Student: The target is the molybdopterin synthase sulfur carrier subunit from Ogataea: MVAVAIEYFGPAKTYTNGVAHERVELTEPATLNTLIQHVGRSYSSEFAQYIVSSCGVVVNEDYVETERIGIEFFGKNIALQSGDVVGIIPPVSSG

The starting antibody Fv is: VH: EVQLVESGGGLVQPGGSLRLSCAASGLTSSLYYMSWVRQAPGKGLEWVSVFVYDGAGANADSVKGRFTISRDNSKNTLYLQMNSLRAEDTAVYYCARHNEYDAMDVWGQGTTVTVSS VL: DIQMTQSPSSLSASVGDRVTITCRASQSIYSSLNWYQQKPGKAPKLLIYAASSLESGVPSRFSGSGSGTDFTLTISSLQPEDFAIYYCQEDGVYSYTETFGPGTKVDIK

The predicted pose of the binder on its target:
């Protein structure tokens, strides 16, 4: 099991019912892809799609560059380790 | 221990510009929000602007189009560029850091901006 | 677009009194509500986050409760250092924008 933290910023919290921070345990192999799929199962597939299509994603303060073709491809090659922090940063809409 | 120190306040005429700085020390991560919150004399707290990460953030409607928030990560310094200043912008401006629950758990001591003829 | 109100706008109380302050949001903000204390000439200080979680170093006489639209800050036994203004604040659930309540002043009776 790989234990990571995920942080939801701004309007992402609409999908999480106000949850800004949580810890997630992932079965190995743990990747950003498996984390986002876990988020989709925990909250909604709509949220997972929103993250993949529209949000900036940061792992340990570094923006992730990955294919945004769909949930099944997003972050497949980005391994996660215990203690990693993943940030979900929606685009600025009407702020 | 995290500390925030604001600077750059002063007296300015209406229509003028001013840049506020917030120097941060003791930060262990740059993922947390940082905000500017102001307080006019004898008034309550008013959120002004938030910077989340590289280009993400928001401004209050009262300052939209006039104020620009930015951060220099190499200096751990948050900036507020204030243009087209008005008398109602007169306030103490606080810099604050948000924790992982989005609460402002660290505040600076404030810097005073006075917009007057 | 969240509107925040607080009640009462001010109150007078004696040392040892139980003090209750309420905060109302114009729509549900779940538990994304923070409470701050501000003394004259000082920066605000975080007391309560996530509606009911006590910030480290804050005395246990402070407590928060509520969810959705209605929230309460309680001081179980008022101390001399607790005379201040108390603000609630929603922390950007629907957008990056954030809103403070108008404040509640707690004065010496």
């Amino acid at each position: 099991m790989v234990a990571v933290a995920i942080e939801y910023f701004g309007p992402a919290k609409t999908y999480t019912n106000g949850v800004a921070h949580e810890r997630v345990e992932l079965t190995e192999p743990a990747t950003l892809n498996t984390l986002i799929q876990h988020v989709g199962r925990s909250y909604s597939s709509e949220f997972a799609q929103y993250i993949v299509s529209s949000c900036g994603v940061v792992v340990n303060e570094d923006y992730v560059e990955t294919e945004r073709i769909g949930i099944e491809f997003f972050g497949k090659n980005i391994a996660l380790q215990s203690g990693d922090v993943v940030g979900i940063i929606p685009p600025v809409s009407s702020g | 221990e995290v500390q925030l120190v604001e600077s750059g306040g002063g007296l300015v005429q209406p229509g003028g510009s001013l840049r506020l700085s917030c120097a941060a020390s003791g930060l262990t991560s740059s993922l947390y929000y940082m905000s500017w919150v102001r307080q006019a004399p004898g008034k309550g707290l008013e959120w002004v602007s938030v910077f989340v990460y590289d280009g993400a953030g928001a401004n209050a409607d009262s300052v939209k189009g006039r104020f620009t928030i930015s951060r220099d990560n190499s200096k751990n310094t948050l900036y507020l560029q204030m243009n087209s200043l008005r008398a109602e912008d007169t306030a103490v401006y606080y810099c604050a850091r948000h924790n992982e629950y989005d609460a402002m758990d660290v505040w600076g001591q404030g810097t005073t901006v006075t917009v007057s003829s | 677009d969240i509107q925040m109100t607080q009640s009462p706008s001010s109150l007078s109380a004696s040392v040892g009194d139980r003090v209750t302050i309420t905060c109302r949001a114009s729509q549900s903000i779940y538990s994304s509500l923070n409470w701050y204390q501000q003394k004259p000439g000082k920066a605000p200080k975080l007391l309560i986050y996530a509606a009911s979680s006590l910030e480290s170093g804050v005395p246990s006489r402070f407590s928060g409760s509520g969810s959705g639209t209605d929230f309460t800050l309680t001081i179980s036994s008022l101390q001399p250092e607790d005379f201040a203004i108390y603000y609630c604040q929603e922390d950007g659930v629907y957008s990056y924008t954030e809103t403070f309540g108008p404040g509640t002043k707690v004065d010496i009776k």

Where do they meet?

Tutor: All structures and outcomes here are computed, not measured. Numbering is sequential along each chain; HC and LC mark the binder's heavy and light chains, and unmarked residues are the target's.

The HC loops cover strand residues Phe9, His21, Val58 and Ile89, plus loop residues Glu61 and Tyr63. The LC loops meet helical Pro11, Lys13 and Thr14 and the loops around Gly18 and Pro90. Each mutant builds on the baseline, the best design so far.

Student: What does HC S29H + LC Y96Q do?

Tutor: HC Ser29 in CDR-H1 hydrogen-bonds to Glu61. LC Tyr96 in CDR-L3 lies against Phe9, Gly10, Pro11, Pro90 and Val92, and bonds to Pro90's backbone. The mutant comes out behind in the prediction. It cannot be placed reliably, so blaming the lost ring is only a guess.

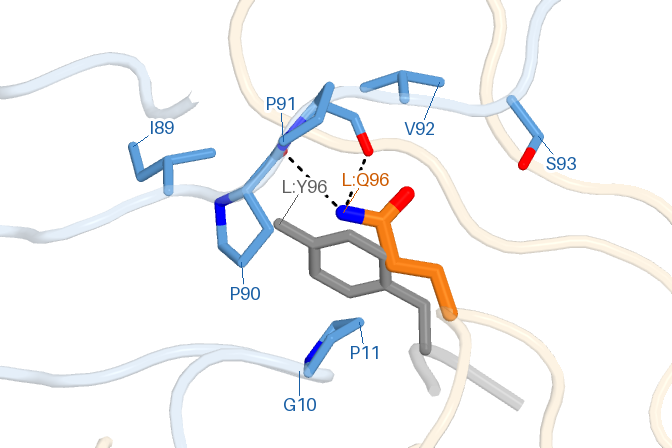
LC Y96Q near Pro11 and Pro90, with the old side chain gray, the new one orange and target residues blue. Each close-up shows one of several predicted models, with close polar atoms joined by dashes; only those that persist from model to model count as bonds in the text.

Student: And HC G57H + LC G92H?

Tutor: HC Gly57 in CDR-H2 grazes Val92, while LC Gly92 grazes Gly10, Pro11 and Lys13. The pair is predicted to stabilize the complex and joins the baseline. Both histidines remain peripheral, but HC Tyr53 gains packing against Glu61 and LC Ser32 bonds to Lys13, so the benefit may be indirect.

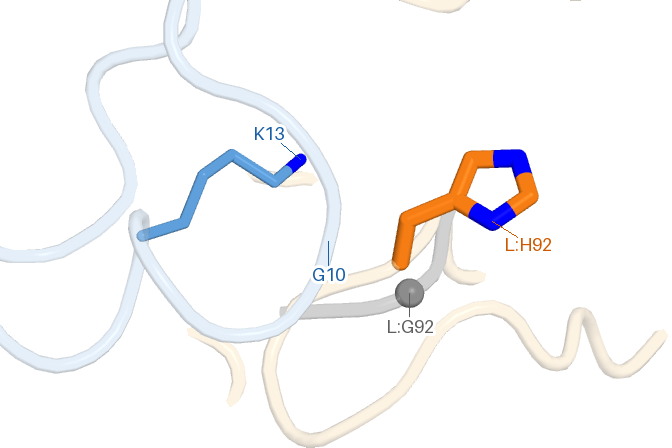
LC G92H beside Gly10 and Lys13.

Student: What about HC Y32R?

Tutor: HC Tyr32 only brushes Phe9. The edit is computed to be favorable and is kept. Arginine sits loosely by Glu7 and Phe9; attraction to the acidic Glu7 may help, though no salt bridge appears in this mutant.

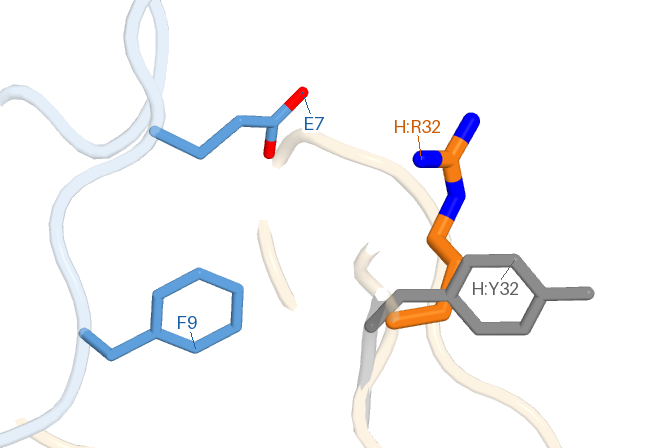
HC Y32R beside Glu7 and Phe9.

Student: How does HC Y53G fare?

Tutor: HC Tyr53 rests on Val58, Glu61, Tyr63 and Ile89, and bonds to Glu61's backbone. The modelled interaction gets weaker. Glycine merely skims Tyr63, probably leaving this largely hydrophobic patch underfilled.

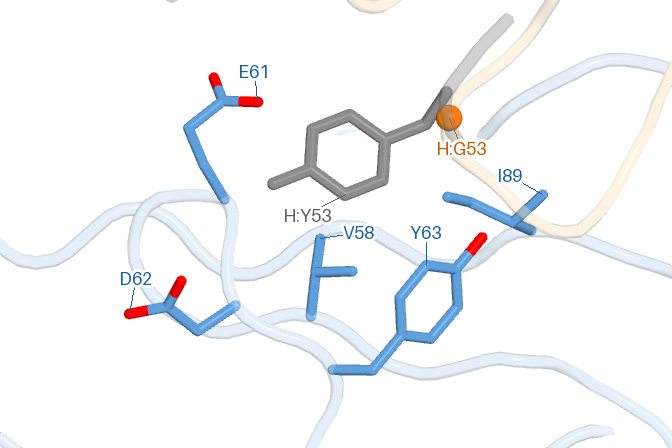
HC Y53G with Val58, Glu61, Tyr63 and Ile89.

Student: And LC Y30L + LC S95L?

Tutor: LC Tyr30 in CDR-L1 covers Asn17 and Gly18, while LC Ser95 brushes Gly10 and Pro11. This pair is strongly disfavored by the calculation. No dependable binding arrangement emerges, so contacts cannot explain why.

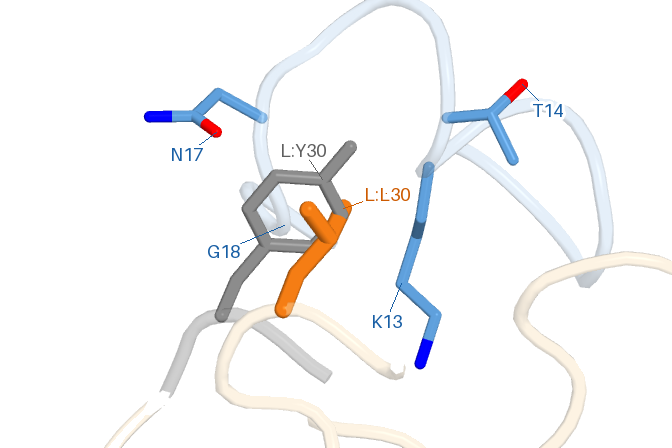
LC Y30L near Asn17 and Gly18.

Student: What happens with LC Y96R?

Tutor: LC Tyr96 still spans the surface around Pro11 and Pro90. Replacing it is predicted to destabilize the complex greatly. The binder docks differently, with the arginine salt-bridging Glu7 and Glu61. Those charge pairs apparently cannot replace a ring nestled against prolines.

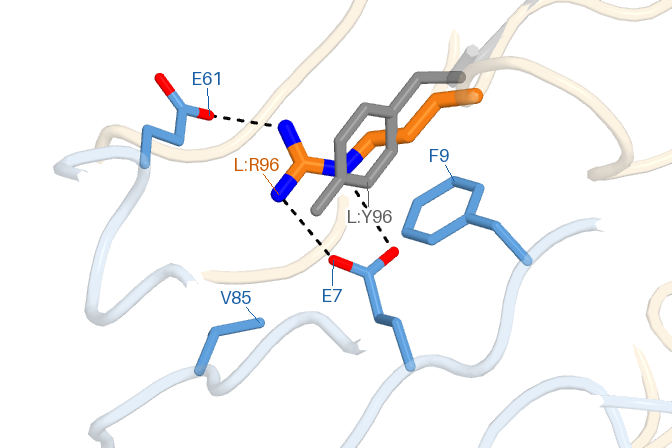
LC Y96R with Glu7 and Glu61, the old binder overlaid on the new pose.

Student: And HC V52L + HC D102N?

Tutor: HC Val52 contacts Phe9, and HC Asp102 in CDR-H3 salt-bridges Lys13. The mutant comes out far behind in the prediction. The binder shifts, leucine finds no lasting contact, and asparagine meets Ala20 and His21 instead. Either lost interaction could be responsible.

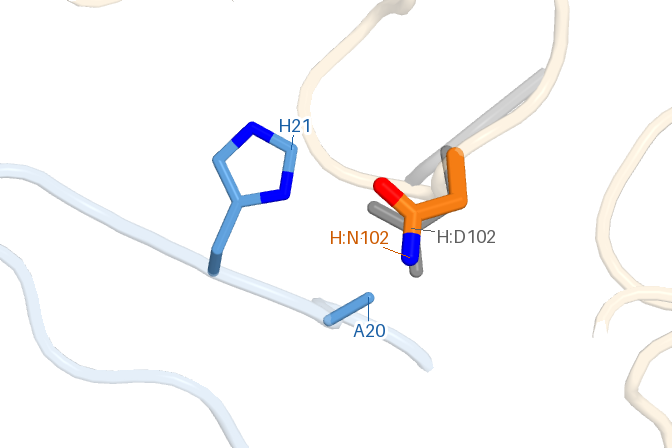
HC D102N with Ala20 and His21, the old binder overlaid on the new pose.

Student: What about HC S29H + LC Y30Q?

Tutor: HC Ser29 bonds to Glu61, and LC Tyr30 lies over Asn17 and Gly18. The modelled interaction gets much weaker. Histidine hardly reaches Glu61, while glutamine keeps Asn17 and bonds to Gly18's backbone. The cost may lie in the serine's lost bond, the lost ring, or both.

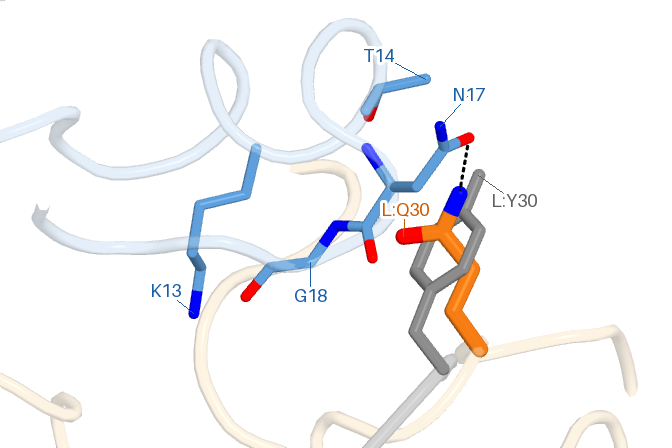
LC Y30Q beside Asn17 and Gly18.

Student: How about HC D102H?

Tutor: HC Asp102 pairs with Lys13's charge. The edit is favored by the calculation and enters the baseline. Histidine hydrogen-bonds to Lys13 and Tyr8's backbone while pressing against Phe9, Lys13 and Ala20. A ring that both packs and bonds seems to outweigh the salt bridge.

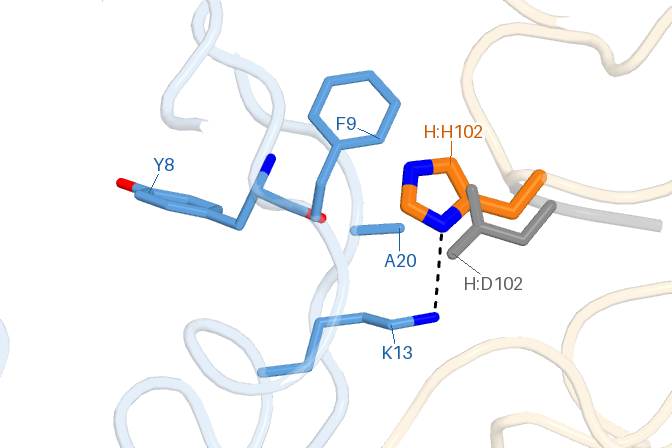
HC D102H among Tyr8, Phe9, Lys13 and Ala20.

Student: And HC V52E?

Tutor: HC Val52 leans on Phe9. The swap is computed to be highly unfavorable. Glutamate still reaches Phe9, but HC Gly55 loses its backbone bond to Tyr63. Burying a charge against a nonpolar ring is the likely penalty.

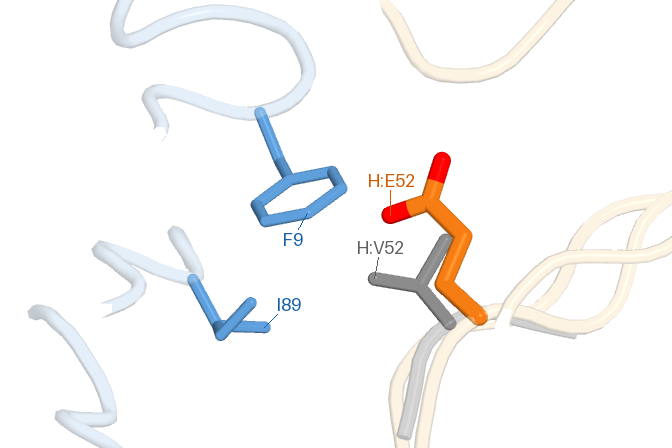
HC V52E beside Phe9 and Ile89.

Student: What does HC G55V + LC H92G do?

Tutor: Both old residues make backbone hydrogen bonds, HC Gly55 to Tyr63 and LC His92 to Lys13. The mutant comes out ahead in the prediction and becomes the baseline. Valine settles against Tyr63 and Ile89, while the restored LC Gly92 keeps the Lys13 bond. Added hydrophobic contact is a plausible reason, though neither edit is isolated.

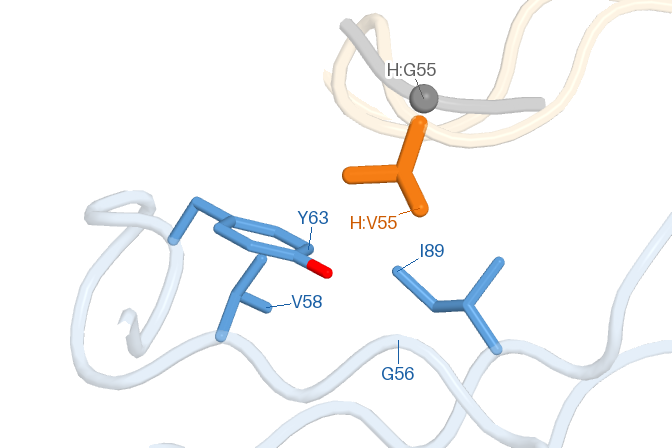
HC G55V near Tyr63 and Ile89.

Student: And HC Y53L + LC V93W?

Tutor: HC Tyr53 now covers Phe9, Val58, Glu61 and Ile89, while LC Val93 skims Gly10 and the helix. The pair is predicted to destabilize the complex severely. Leucine loses Phe9 and Ile89; tryptophan reaches Lys13 and Gly18, but LC Gly92's bond disappears. Reduced coverage and crowding could both contribute.

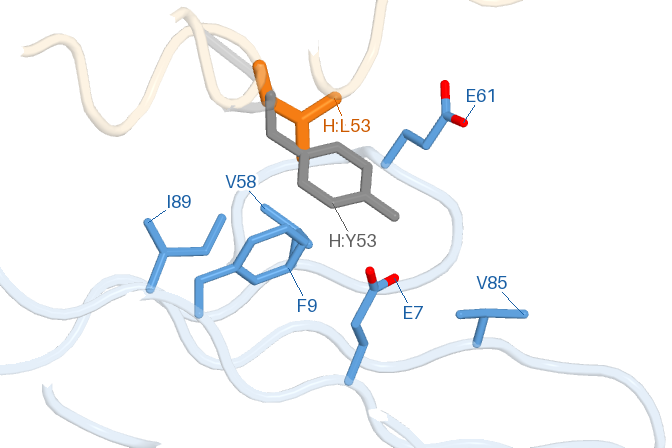
HC Y53L with Phe9, Val58, Glu61 and Ile89.

Student: What about HC V55G + HC H102N?

Tutor: HC Val55 contacts Tyr63 and Ile89, and HC His102 engages Glu7, Phe9, Lys13 and Ala20. The mutant is disfavored by the calculation. Glycine bonds to Tyr63 and asparagine to Lys13, but both positions lose their packing, which hydrogen bonds alone seem unable to replace.

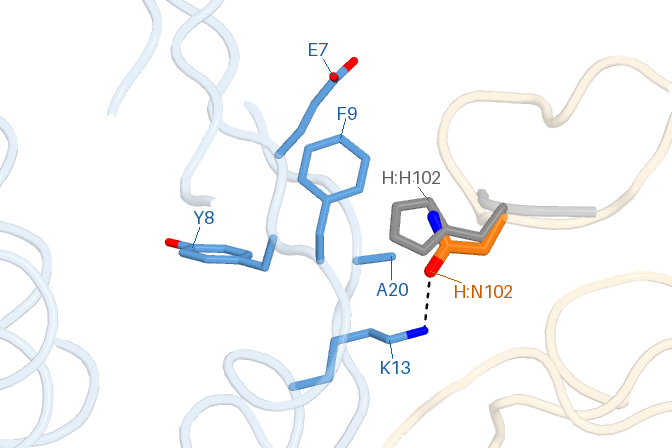
HC H102N among Glu7, Phe9, Lys13 and Ala20.

Student: How does HC A56F + LC G92Y fare?

Tutor: HC Ala56 lightly touches Ile89, Pro90 and Val92, and LC Gly92 has its backbone bond to Lys13. The modelled interaction gets far weaker. Phenylalanine rests on Val92, but tyrosine holds no steady contact. The lost bond may matter, or either ring may fit poorly.

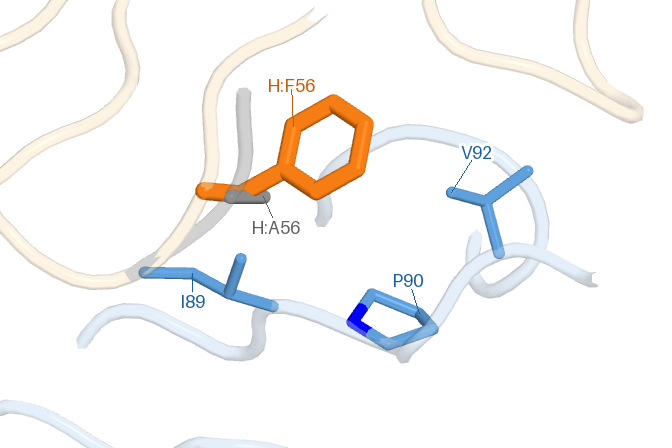
HC A56F near Ile89, Pro90 and Val92.

Student: And LC Y30W + LC D91S?

Tutor: LC Tyr30 covers Asn17 and Gly18, while LC Asp91 holds Lys13 by a salt bridge and a backbone bond. The prediction is essentially unchanged, so the baseline stays. Tryptophan adds Thr14, and serine keeps only the backbone bond. A gain may offset a loss, or both may be minor.

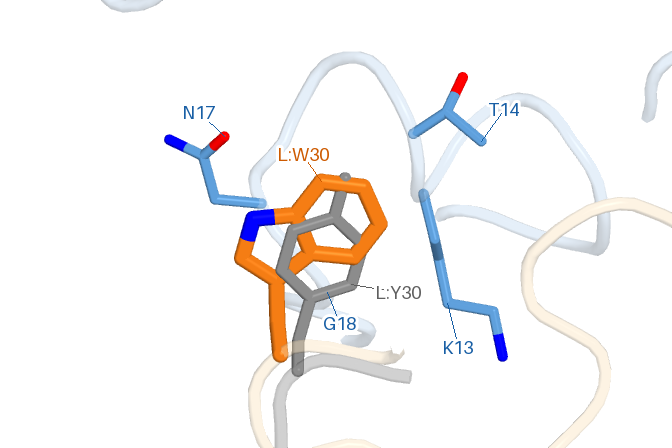
LC Y30W with Thr14, Asn17 and Gly18.

Student: What about HC Y53F?

Tutor: HC Tyr53 lies across Phe9, Val58, Glu61 and Ile89. The mutant comes out about level in the prediction and is not kept. Phenylalanine makes the same contacts, suggesting that the ring matters and the hydroxyl is dispensable.

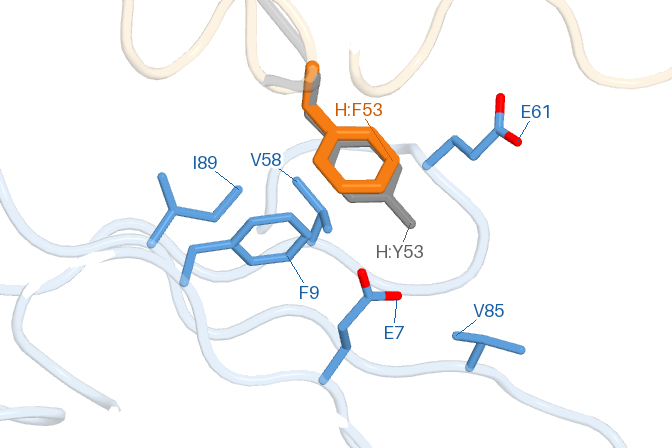
HC Y53F with Phe9, Val58, Glu61 and Ile89.

Student: Which design is best overall?

Tutor: The one carrying HC Y32R + HC G55V + HC G57H + HC D102H, which comes out far ahead of the start in the prediction: VH: EVQLVESGGGLVQPGGSLRLSCAASGLTSSLRYMSWVRQAPGKGLEWVSVFVYDVAHANADSVKGRFTISRDNSKNTLYLQMNSLRAEDTAVYYCARHNEYHAMDVWGQGTTVTVSS VL: DIQMTQSPSSLSASVGDRVTITCRASQSIYSSLNWYQQKPGKAPKLLIYAASSLESGVPSRFSGSGSGTDFTLTISSLQPEDFAIYYCQEDGVYSYTETFGPGTKVDIK

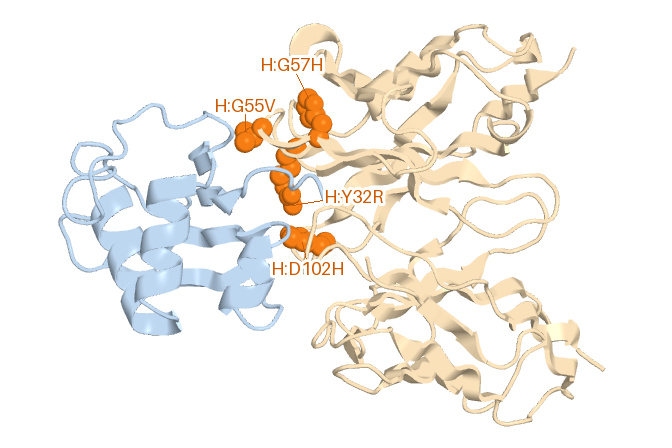
The whole complex, with the target pale blue, the binder pale orange and side chains changed from the start as orange spheres.

Student: So what does this target want?

Tutor: The predictions favor hydrophobic coverage of Phe9, Val58, Tyr63 and Ile89, using valines at HC 52 and HC 55 and an aromatic ring at HC 53. They favor LC Tyr96 against the prolines and, less certainly, an aromatic at LC 30.

For the charged residues, they favor HC His102 between Glu7 and Lys13, backbone bonds from LC 91 and LC 92 to Lys13, and HC Arg32, which salt-bridges Glu7 in the best design's model.

They disfavor glutamate at HC 52, arginine at LC 96 and removing the HC 53 ring. Large aromatics at HC 56, LC 92 and LC 93 also look risky, though that evidence comes only from paired edits.